# A minibinder for a Paracraurococcus lipocalin-like protein

Target, a lipocalin-like domain-containing protein from Paracraurococcus sp. LOR1-02: MTALAGTMWKLLEVTAVDAAGQEVPSPIGSHPLGFVMFGEDRMLVAVADARPAAALQDAPARALVSYTGTYRFDGSELVTATDAASRPDLMMEQVREMRFEGATRLVVTPRNSLLGRTGGLVFVWERVG

Starting binder, 64 residues: DRIMSLLLRQDSDGYYYYIRQRGDKYELYRYNYSGVTFIREITKDEAEYLVDKYATAESYLSFV

Backbone model:
Amino acid sequence: MTALAGTMWKLLEVTAVDAAGQEVPSPIGSHPLGFVMFGEDRMLVAVADARPAAALQDAPARALVSYTGTYRFDGSELVTATDAASRPDLMMEQVREMRFEGATRLVVTPRNSLLGRTGGLVFVWERVG
Amino acid sequence: DRIMSLLLRQDSDGYYYYIRQRGDKYELYRYNYSGVTFIREITKDEAEYLVDKYATAESYLSFV
């Protein structure tokens, strides 16, 4: 079992697939940037589209998602009781399947859904702390 | 019961709408820069209609 406490991770990539399993553009956008930190019992995450300022004119608004909360981790499932977030639709229990790949990679699959919709998202993180 | 939410498309009035589920209860909310408003409880069928019609790729930012 790998403990999350005391670790920090940088986002490497986000993939999204539709219901048919075909890759589609992710909701984060073309320049994903993000960090997640785990304390003993609290985590925080921020993920954004880091498009350069010159690329923003006449383009969709850059996504920004951030939240924090107390968490439980059982070795494979992370559950965060979110108590502060950048948007009110994030104020829910955040449930993630966590799969370690060696010592430095973490593959994260959101398990939240509503009416069968999941977004088909997968996040790959690299340890930086 | 676990709370689940899903963002819907921003409406022409400038508000973002989202559905919040707890168990078999569904609720419609909206927000903008000034705050969050509960609109009303909705049925599961109404929630399915709203998601089918107004959920977009951006909606999955709720699950990031």

The target site combined hydrophobic strand residues (Val45, Val47, Val65, Phe123), a helical patch at Pro88 and Asp89, and loops bearing Pro27, Ile28 and Asn112 through Gly119. All structures and binding effects here were computational predictions, not experimental measurements. Each mutant was built on the current lead, initially the starting binder.

## The binder's two helices and C-terminus

The swap L61V shortened binder Leu61, which rested against target Pro27, Ile28, Ala63 and Val65. The predicted binding verdict was unfavorable. Valine no longer reached Ala63, and binder Ser62 lost its hydrogen bond to target Asp89. A shorter, β-branched side chain probably suited this helical position less well.

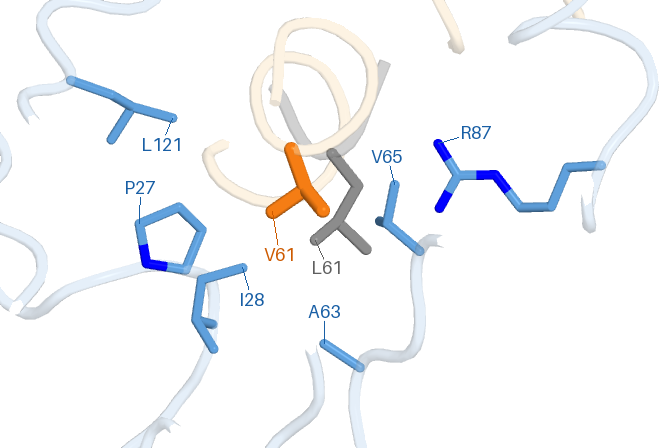
L61V beside target Pro27, Ile28, Ala63 and Val65, with the old side chain gray, the new one orange and target residues blue. In every panel, a dashed line is a polar contact in that particular model; the text counts only contacts that most of the models share.

L6G, E48Y and D52N changed binder Leu6, Glu48 and Asp52, which respectively touched target Leu114, touched Leu115 and formed a salt bridge with Arg117. Against the current lead, this mutant lost heavily on predicted affinity. Tyrosine still met Leu115, but glycine scarcely reached Leu114 and asparagine offered Arg117 only a hydrogen bond. Lost packing and lost charge pairing may both have contributed.

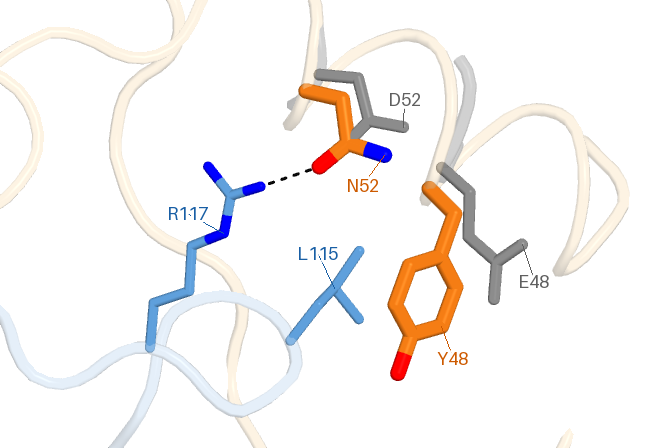
E48Y and D52N near target Leu115 and Arg117.

V64L enlarged the binder's terminal valine, which lay against target Ile28, Val47, Val65 and Phe123, its backbone bonded to Arg96. Once leucine was in the sequence, predicted affinity was higher, and this mutant became the current lead. Leucine gave up Ile28 and the Arg96 bond but reached Val45 and Tyr67, with a backbone hydrogen bond to the latter. In this background it may have filled the hydrophobic pocket better.

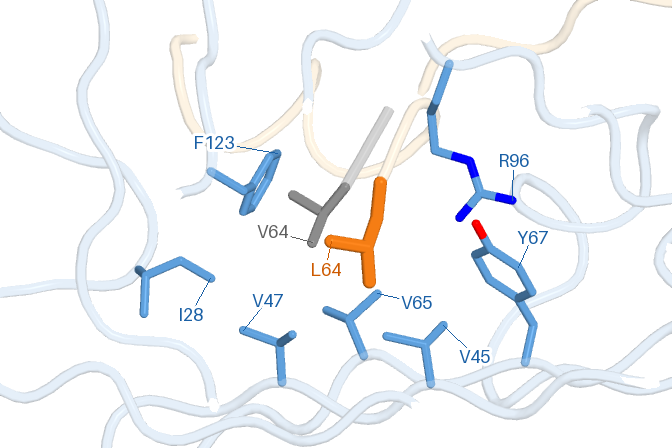
V64L among target Ile28, Val45, Val47, Val65, Tyr67, Arg96 and Phe123.

L7Y, E48R and L61I replaced binder Leu7, beside target Asp89; Glu48, now salt-bridged to target Arg117; and Leu61, on target Pro27 and Ile28. For this mutant, modelled binding deteriorated. Isoleucine kept its partners and added Val65, but tyrosine only grazed Arg87 and Asp89, and the new arginine made no salt bridge. Charge reversal near Arg117 was a plausible cost, though it was not tested alone.

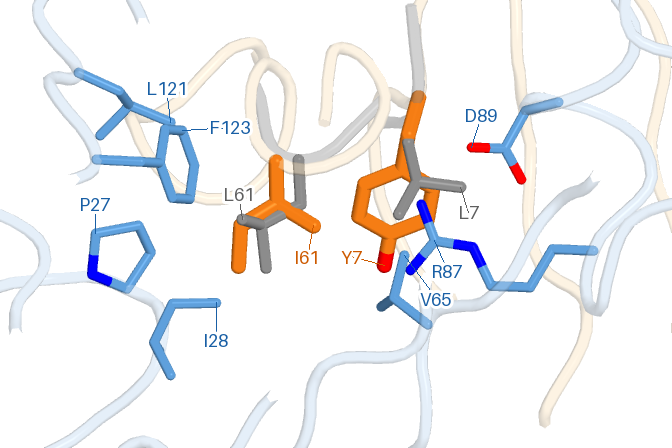
L61I and L7Y with target Pro27, Ile28, Val65, Arg87 and Asp89.

Y31F, F63H and L64H came together. Binder Tyr31 had hydrogen-bonded to target Asp89, Phe63 had lain on target Met92, Asn112, Ser113 and Thr118, and Leu64 had occupied the pocket. If tested, the mutant would be expected to fall far behind the current lead. No reliable bound structure emerged. Removing the tyrosine hydroxyl or placing polar histidine in the pocket could each have hurt.

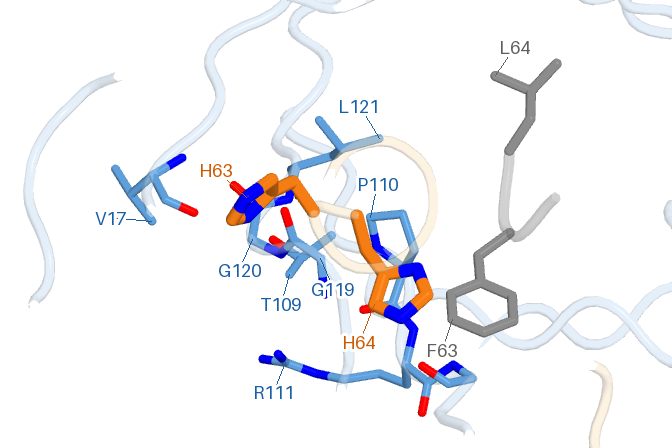
L64H and F63H laid onto the earlier design's pose, near target Pro110, Asn112, Gly119 and Leu121.

## The binder's strands and the target loop around Ser113

I3E, L7Q and Y18F altered binder Ile3, which brushed target Met92 and Glu93; Leu7, on target Asp89; and Tyr18, on target Pro88 and Asp89. The computed verdict was neutral, so the lead stayed. Glutamate remained peripheral, glutamine hydrogen-bonded to Arg87, and phenylalanine preserved the ring's packing. The added bond brought no evident net benefit.

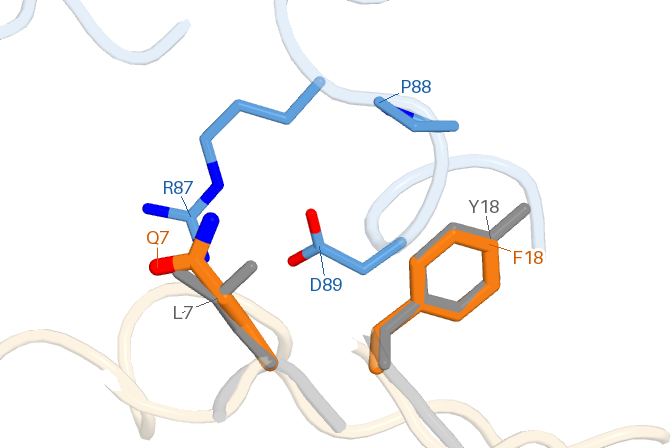
L7Q and Y18F beside target Arg87, Pro88 and Asp89.

I3Q, L6M and F63N replaced the marginal binder Ile3, along with Leu6 on target Leu114 and Phe63 on target Met92, Asn112, Ser113 and Thr118. This mutant beat the current lead on predicted affinity and took its place with all three swaps. Binder Gln3 packed on Met92 and bonded through its backbone to Asn112, while Met6 retained Leu114. Binder Asn63 hydrogen-bonded to target Ser113 and the backbone of Arg117 and Thr118. A small amide plausibly suited the loop's polar groups, although the credit could not be divided.

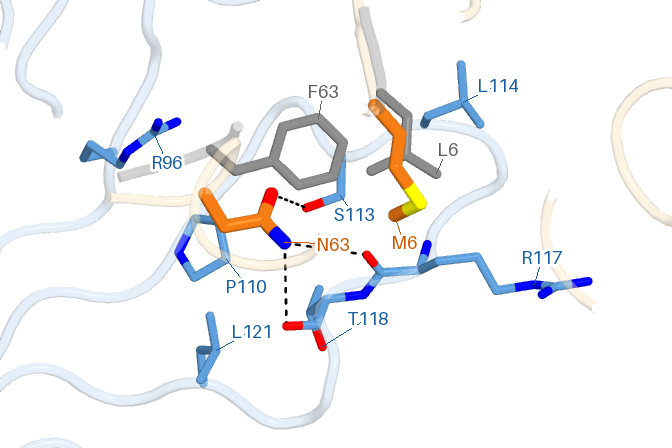
F63N and L6M with target Arg96, Pro110, Ser113, Leu114, Arg117 and Thr118.

K44M, D52F and Y60R changed binder Lys44, on target Leu115; Asp52, paired with target Arg117; and Tyr60, lying along target Arg117 through Gly119. With these in place, predicted affinity was much lower. Methionine retained Leu115, but phenylalanine hardly met Arg117, and the new arginine shifted toward target Val17, Gly119 and Leu121. Giving up both the charge pair and the aromatic cover at Arg117 was a likely cause.

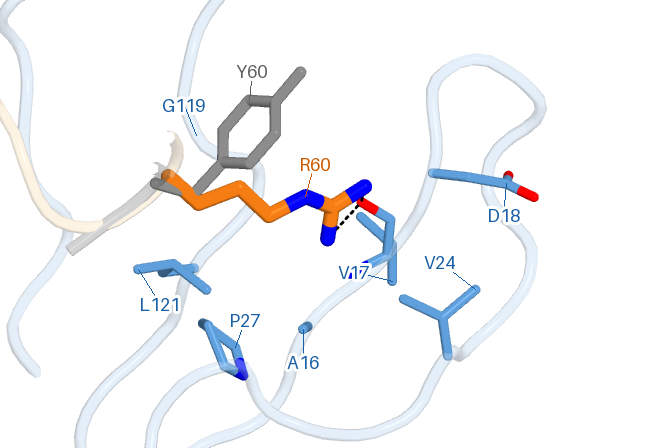
Y60R near target Val17, Pro27, Gly119 and Leu121.

## The target pocket and the rim at Arg87

M4Y, R20Y and L64E replaced binder Met4, on target Asn112 through Leu114; Arg20, hydrogen-bonded to the target backbone at Pro88, Asp89 and Met91; and Leu64 in the pocket. Modelled binding deteriorated sharply, leaving no trustworthy pose. Burying a charged side chain among hydrophobic residues would be costly, and tyrosine could hardly reproduce arginine's hydrogen bonds.

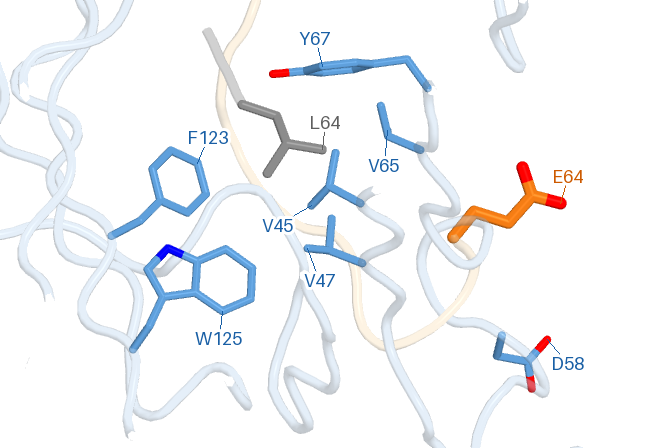
L64E laid onto the earlier design's pose, among target Val45, Val47, Val65, Tyr67 and Phe123.

S5Q, L61N and L64Y altered binder Ser5, bonded to the backbone of target Asp89; Leu61, on target Pro27, Ile28 and Val65; and Leu64 in the pocket. In a test, this mutant would be expected to trail the current lead by far. Its placement was uncertain. Asparagine may have been too polar for its patch, or tyrosine too large for the pocket.

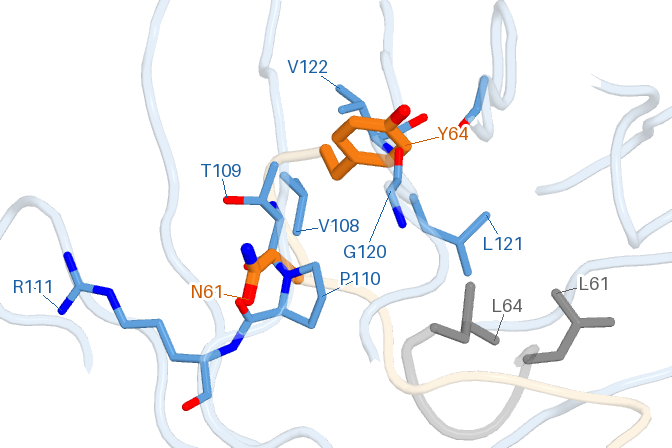
L64Y and L61N laid onto the earlier design's pose, near target Val108, Pro110 and Leu121.

L64V alone restored the binder's original valine where leucine touched target Val45, Val47, Val65, Tyr67 and Phe123. The predicted verdict was neutral, and leucine stayed. Valine lost the packing on Val45 and Tyr67 but kept the backbone bonds to Tyr67 and Arg96, while binder Tyr60 gained target Pro27. Leucine's earlier advantage apparently depended on the surrounding sequence.

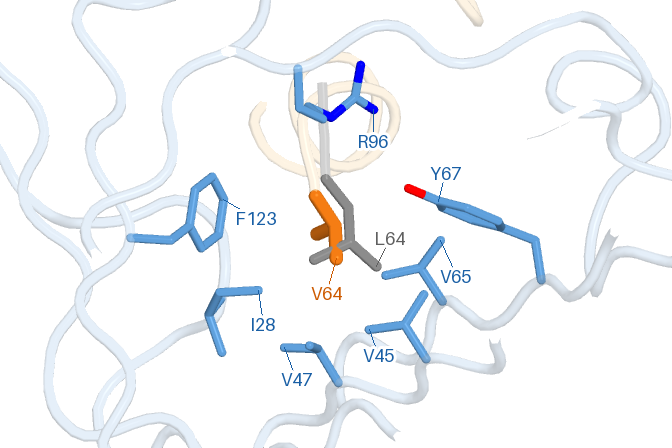
L64V among target Val45, Val47, Val65, Tyr67, Arg96 and Phe123.

E58K reversed the charge of binder Glu58, whose backbone hydrogen-bonded to target Arg87. Against the current lead, the mutant lost badly on predicted affinity, and no dependable complex was obtained. A backbone contact did not explain such sensitivity, though lysine may have been repelled by the nearby arginine.

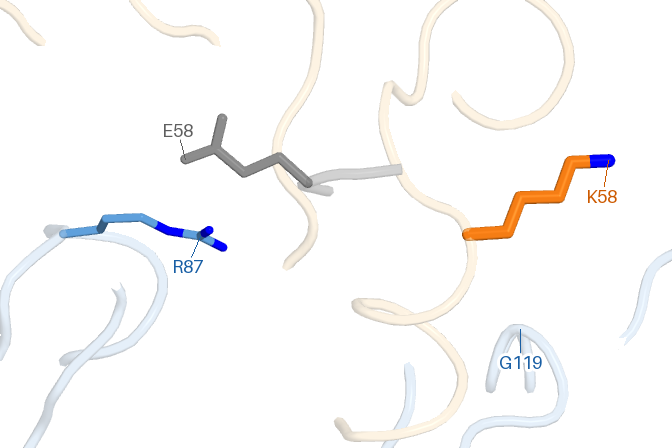
E58K laid onto the earlier design's pose, with target Arg87 and Gly119.

R20F, V36M and L64Y changed binder Arg20, bonded to the target backbone around Asp89; Val36, on target Pro88; and Leu64 in the pocket. Once these were introduced, predicted affinity fell steeply, with no convincing pose. Phenylalanine could not supply arginine's hydrogen bonds, and tyrosine may again have crowded the pocket, but neither effect was isolated.

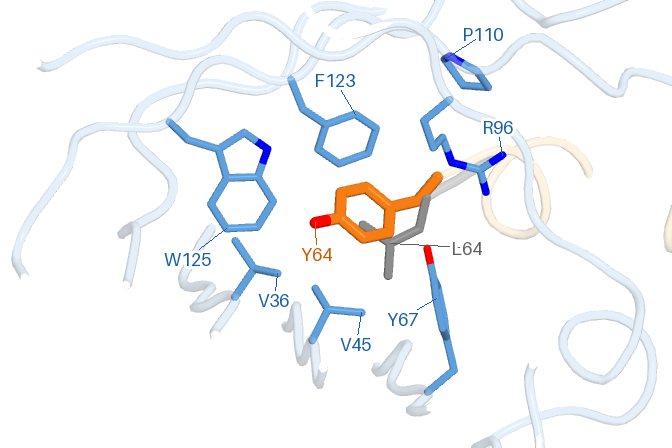
L64Y with target Val45, Tyr67, Arg96, Phe123 and Trp125.

E48D, L61A and S62Y replaced binder Glu48, on target Leu115; Leu61, on target Pro27, Ile28 and Val65; and Ser62, hydrogen-bonded to target Arg87, Asp89 and Arg96. For this mutant, computed binding worsened greatly. Aspartate gained a salt bridge to Arg117, but alanine retained only Pro27, and tyrosine traded serine's bonds for packing on Ile28 and Val65. The new charge pair apparently could not offset those losses.

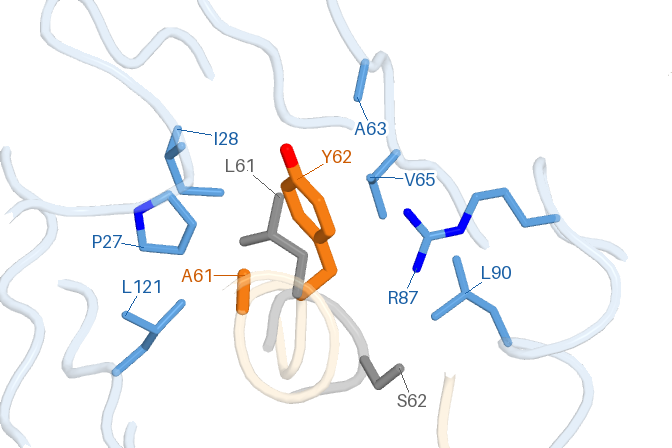
S62Y and L61A near target Pro27, Ile28, Val65 and Arg87.

## The Asp89 patch and the loop from Ser113 to Thr118

L7Q, Q21E and L64V changed binder Leu7, on target Arg87 and Asp89; Gln21, bonded to the backbone of target Leu115; and Leu64 in the pocket. If tested, this mutant would be expected to come out ahead, and it became the current lead with all three swaps. Glutamine and glutamate kept their predecessors' contacts, valine packed on Val47, Val65 and Phe123, and binder Asn63 gained target Leu121. These small changes did not clearly explain the gain. L7Q and L64V had each appeared in neutral mutants, which left Q21E or the combination as possible causes.

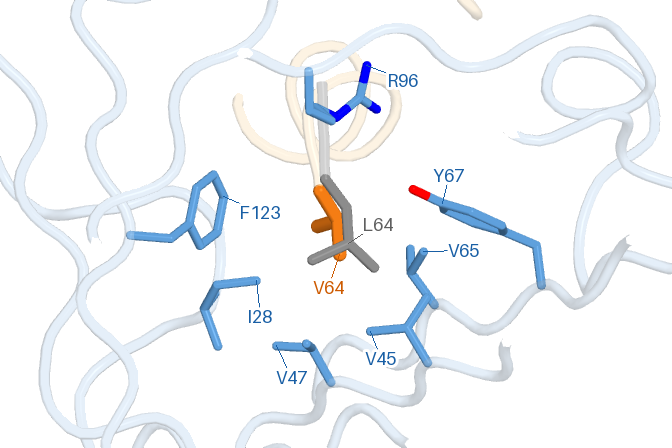
L64V with target Val47, Val65, Tyr67, Arg96 and Phe123.

Y18F removed the hydroxyl of binder Tyr18, which lay on target Pro88 and Asp89. The modelled binding verdict was neutral, and tyrosine was retained. Phenylalanine made the same contacts, suggesting that the hydroxyl added little.

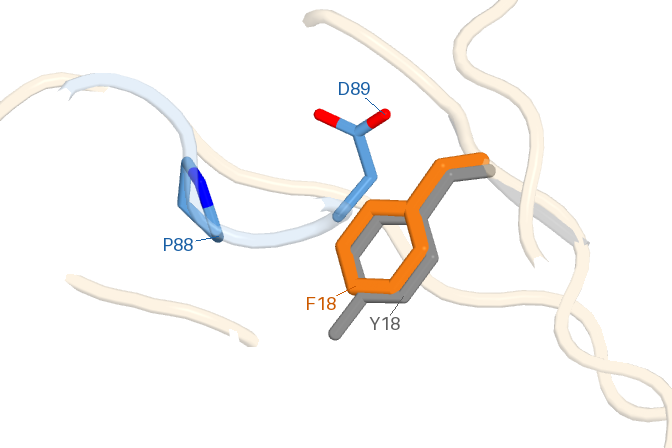
Y18F against target Pro88 and Asp89.

Q7L, Y18F and N63F replaced binder Gln7, on target Arg87 and Asp89; Tyr18, on target Pro88 and Asp89; and Asn63, hydrogen-bonded to target Ser113 and the Thr118 backbone. Against the current lead, the mutant lost by a wide margin on predicted affinity. Leucine no longer touched Arg87, and binder Phe63 packed on the loop without asparagine's side-chain bonds. Since Y18F alone was neutral, suspicion fell mainly on N63F, although Q7L could have contributed.

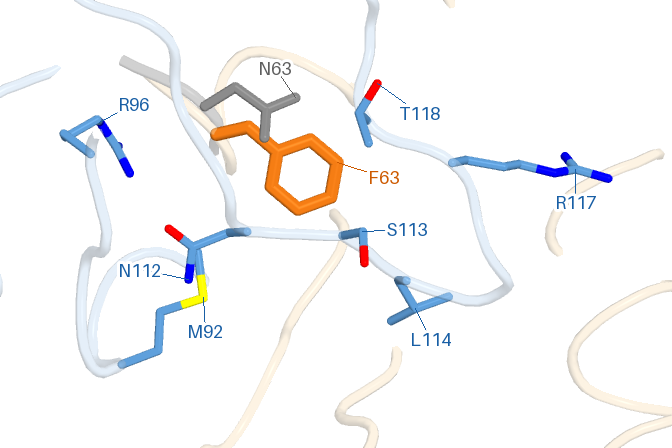
N63F near target Met92, Arg96, Asn112, Ser113 and Thr118.

## The whole interface

The best design carried I3Q, L6M, L7Q, Q21E and F63N, with Val64 restored. It was predicted to bind far better than the starting binder, through a confidently modelled interface.

Its sequence: DRQMSMQLRQDSDGYYYYIRERGDKYELYRYNYSGVTFIREITKDEAEYLVDKYATAESYLSNV

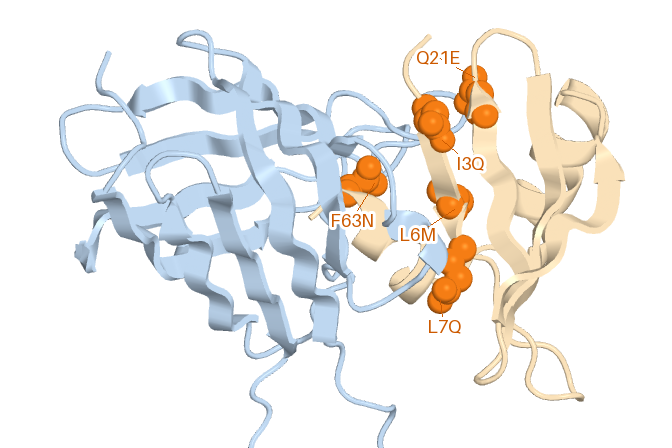
The final complex, with the target pale blue, the binder pale orange and side chains that differ from the start as orange spheres.

The predictions favored a binder anchored by its C-terminal residues: leucine at 61 against target Pro27, Ile28 and Val65, serine at 62, asparagine at 63 bonding to the Ser113 loop, and valine or leucine at 64 in the hydrophobic pocket. Around these, they favored acidic binder residues at 52 and 58, near target Arg117 and Arg87, and tyrosine at 60. On the binder's strands, leucine or methionine at 6 covered target Leu114, and either tyrosine or phenylalanine at 18 served for Pro88. Binder Gln3, Gln7 and Glu21 were supported only in combination.

The predictions argued against shortening binder Leu61 or making Glu58 basic, each shown by a single swap. Less directly, they disfavored charged or aromatic residues at binder position 64, aromatic replacements for binder Arg20, Ser62 or Asn63, and loss of the negative charge facing target Arg117.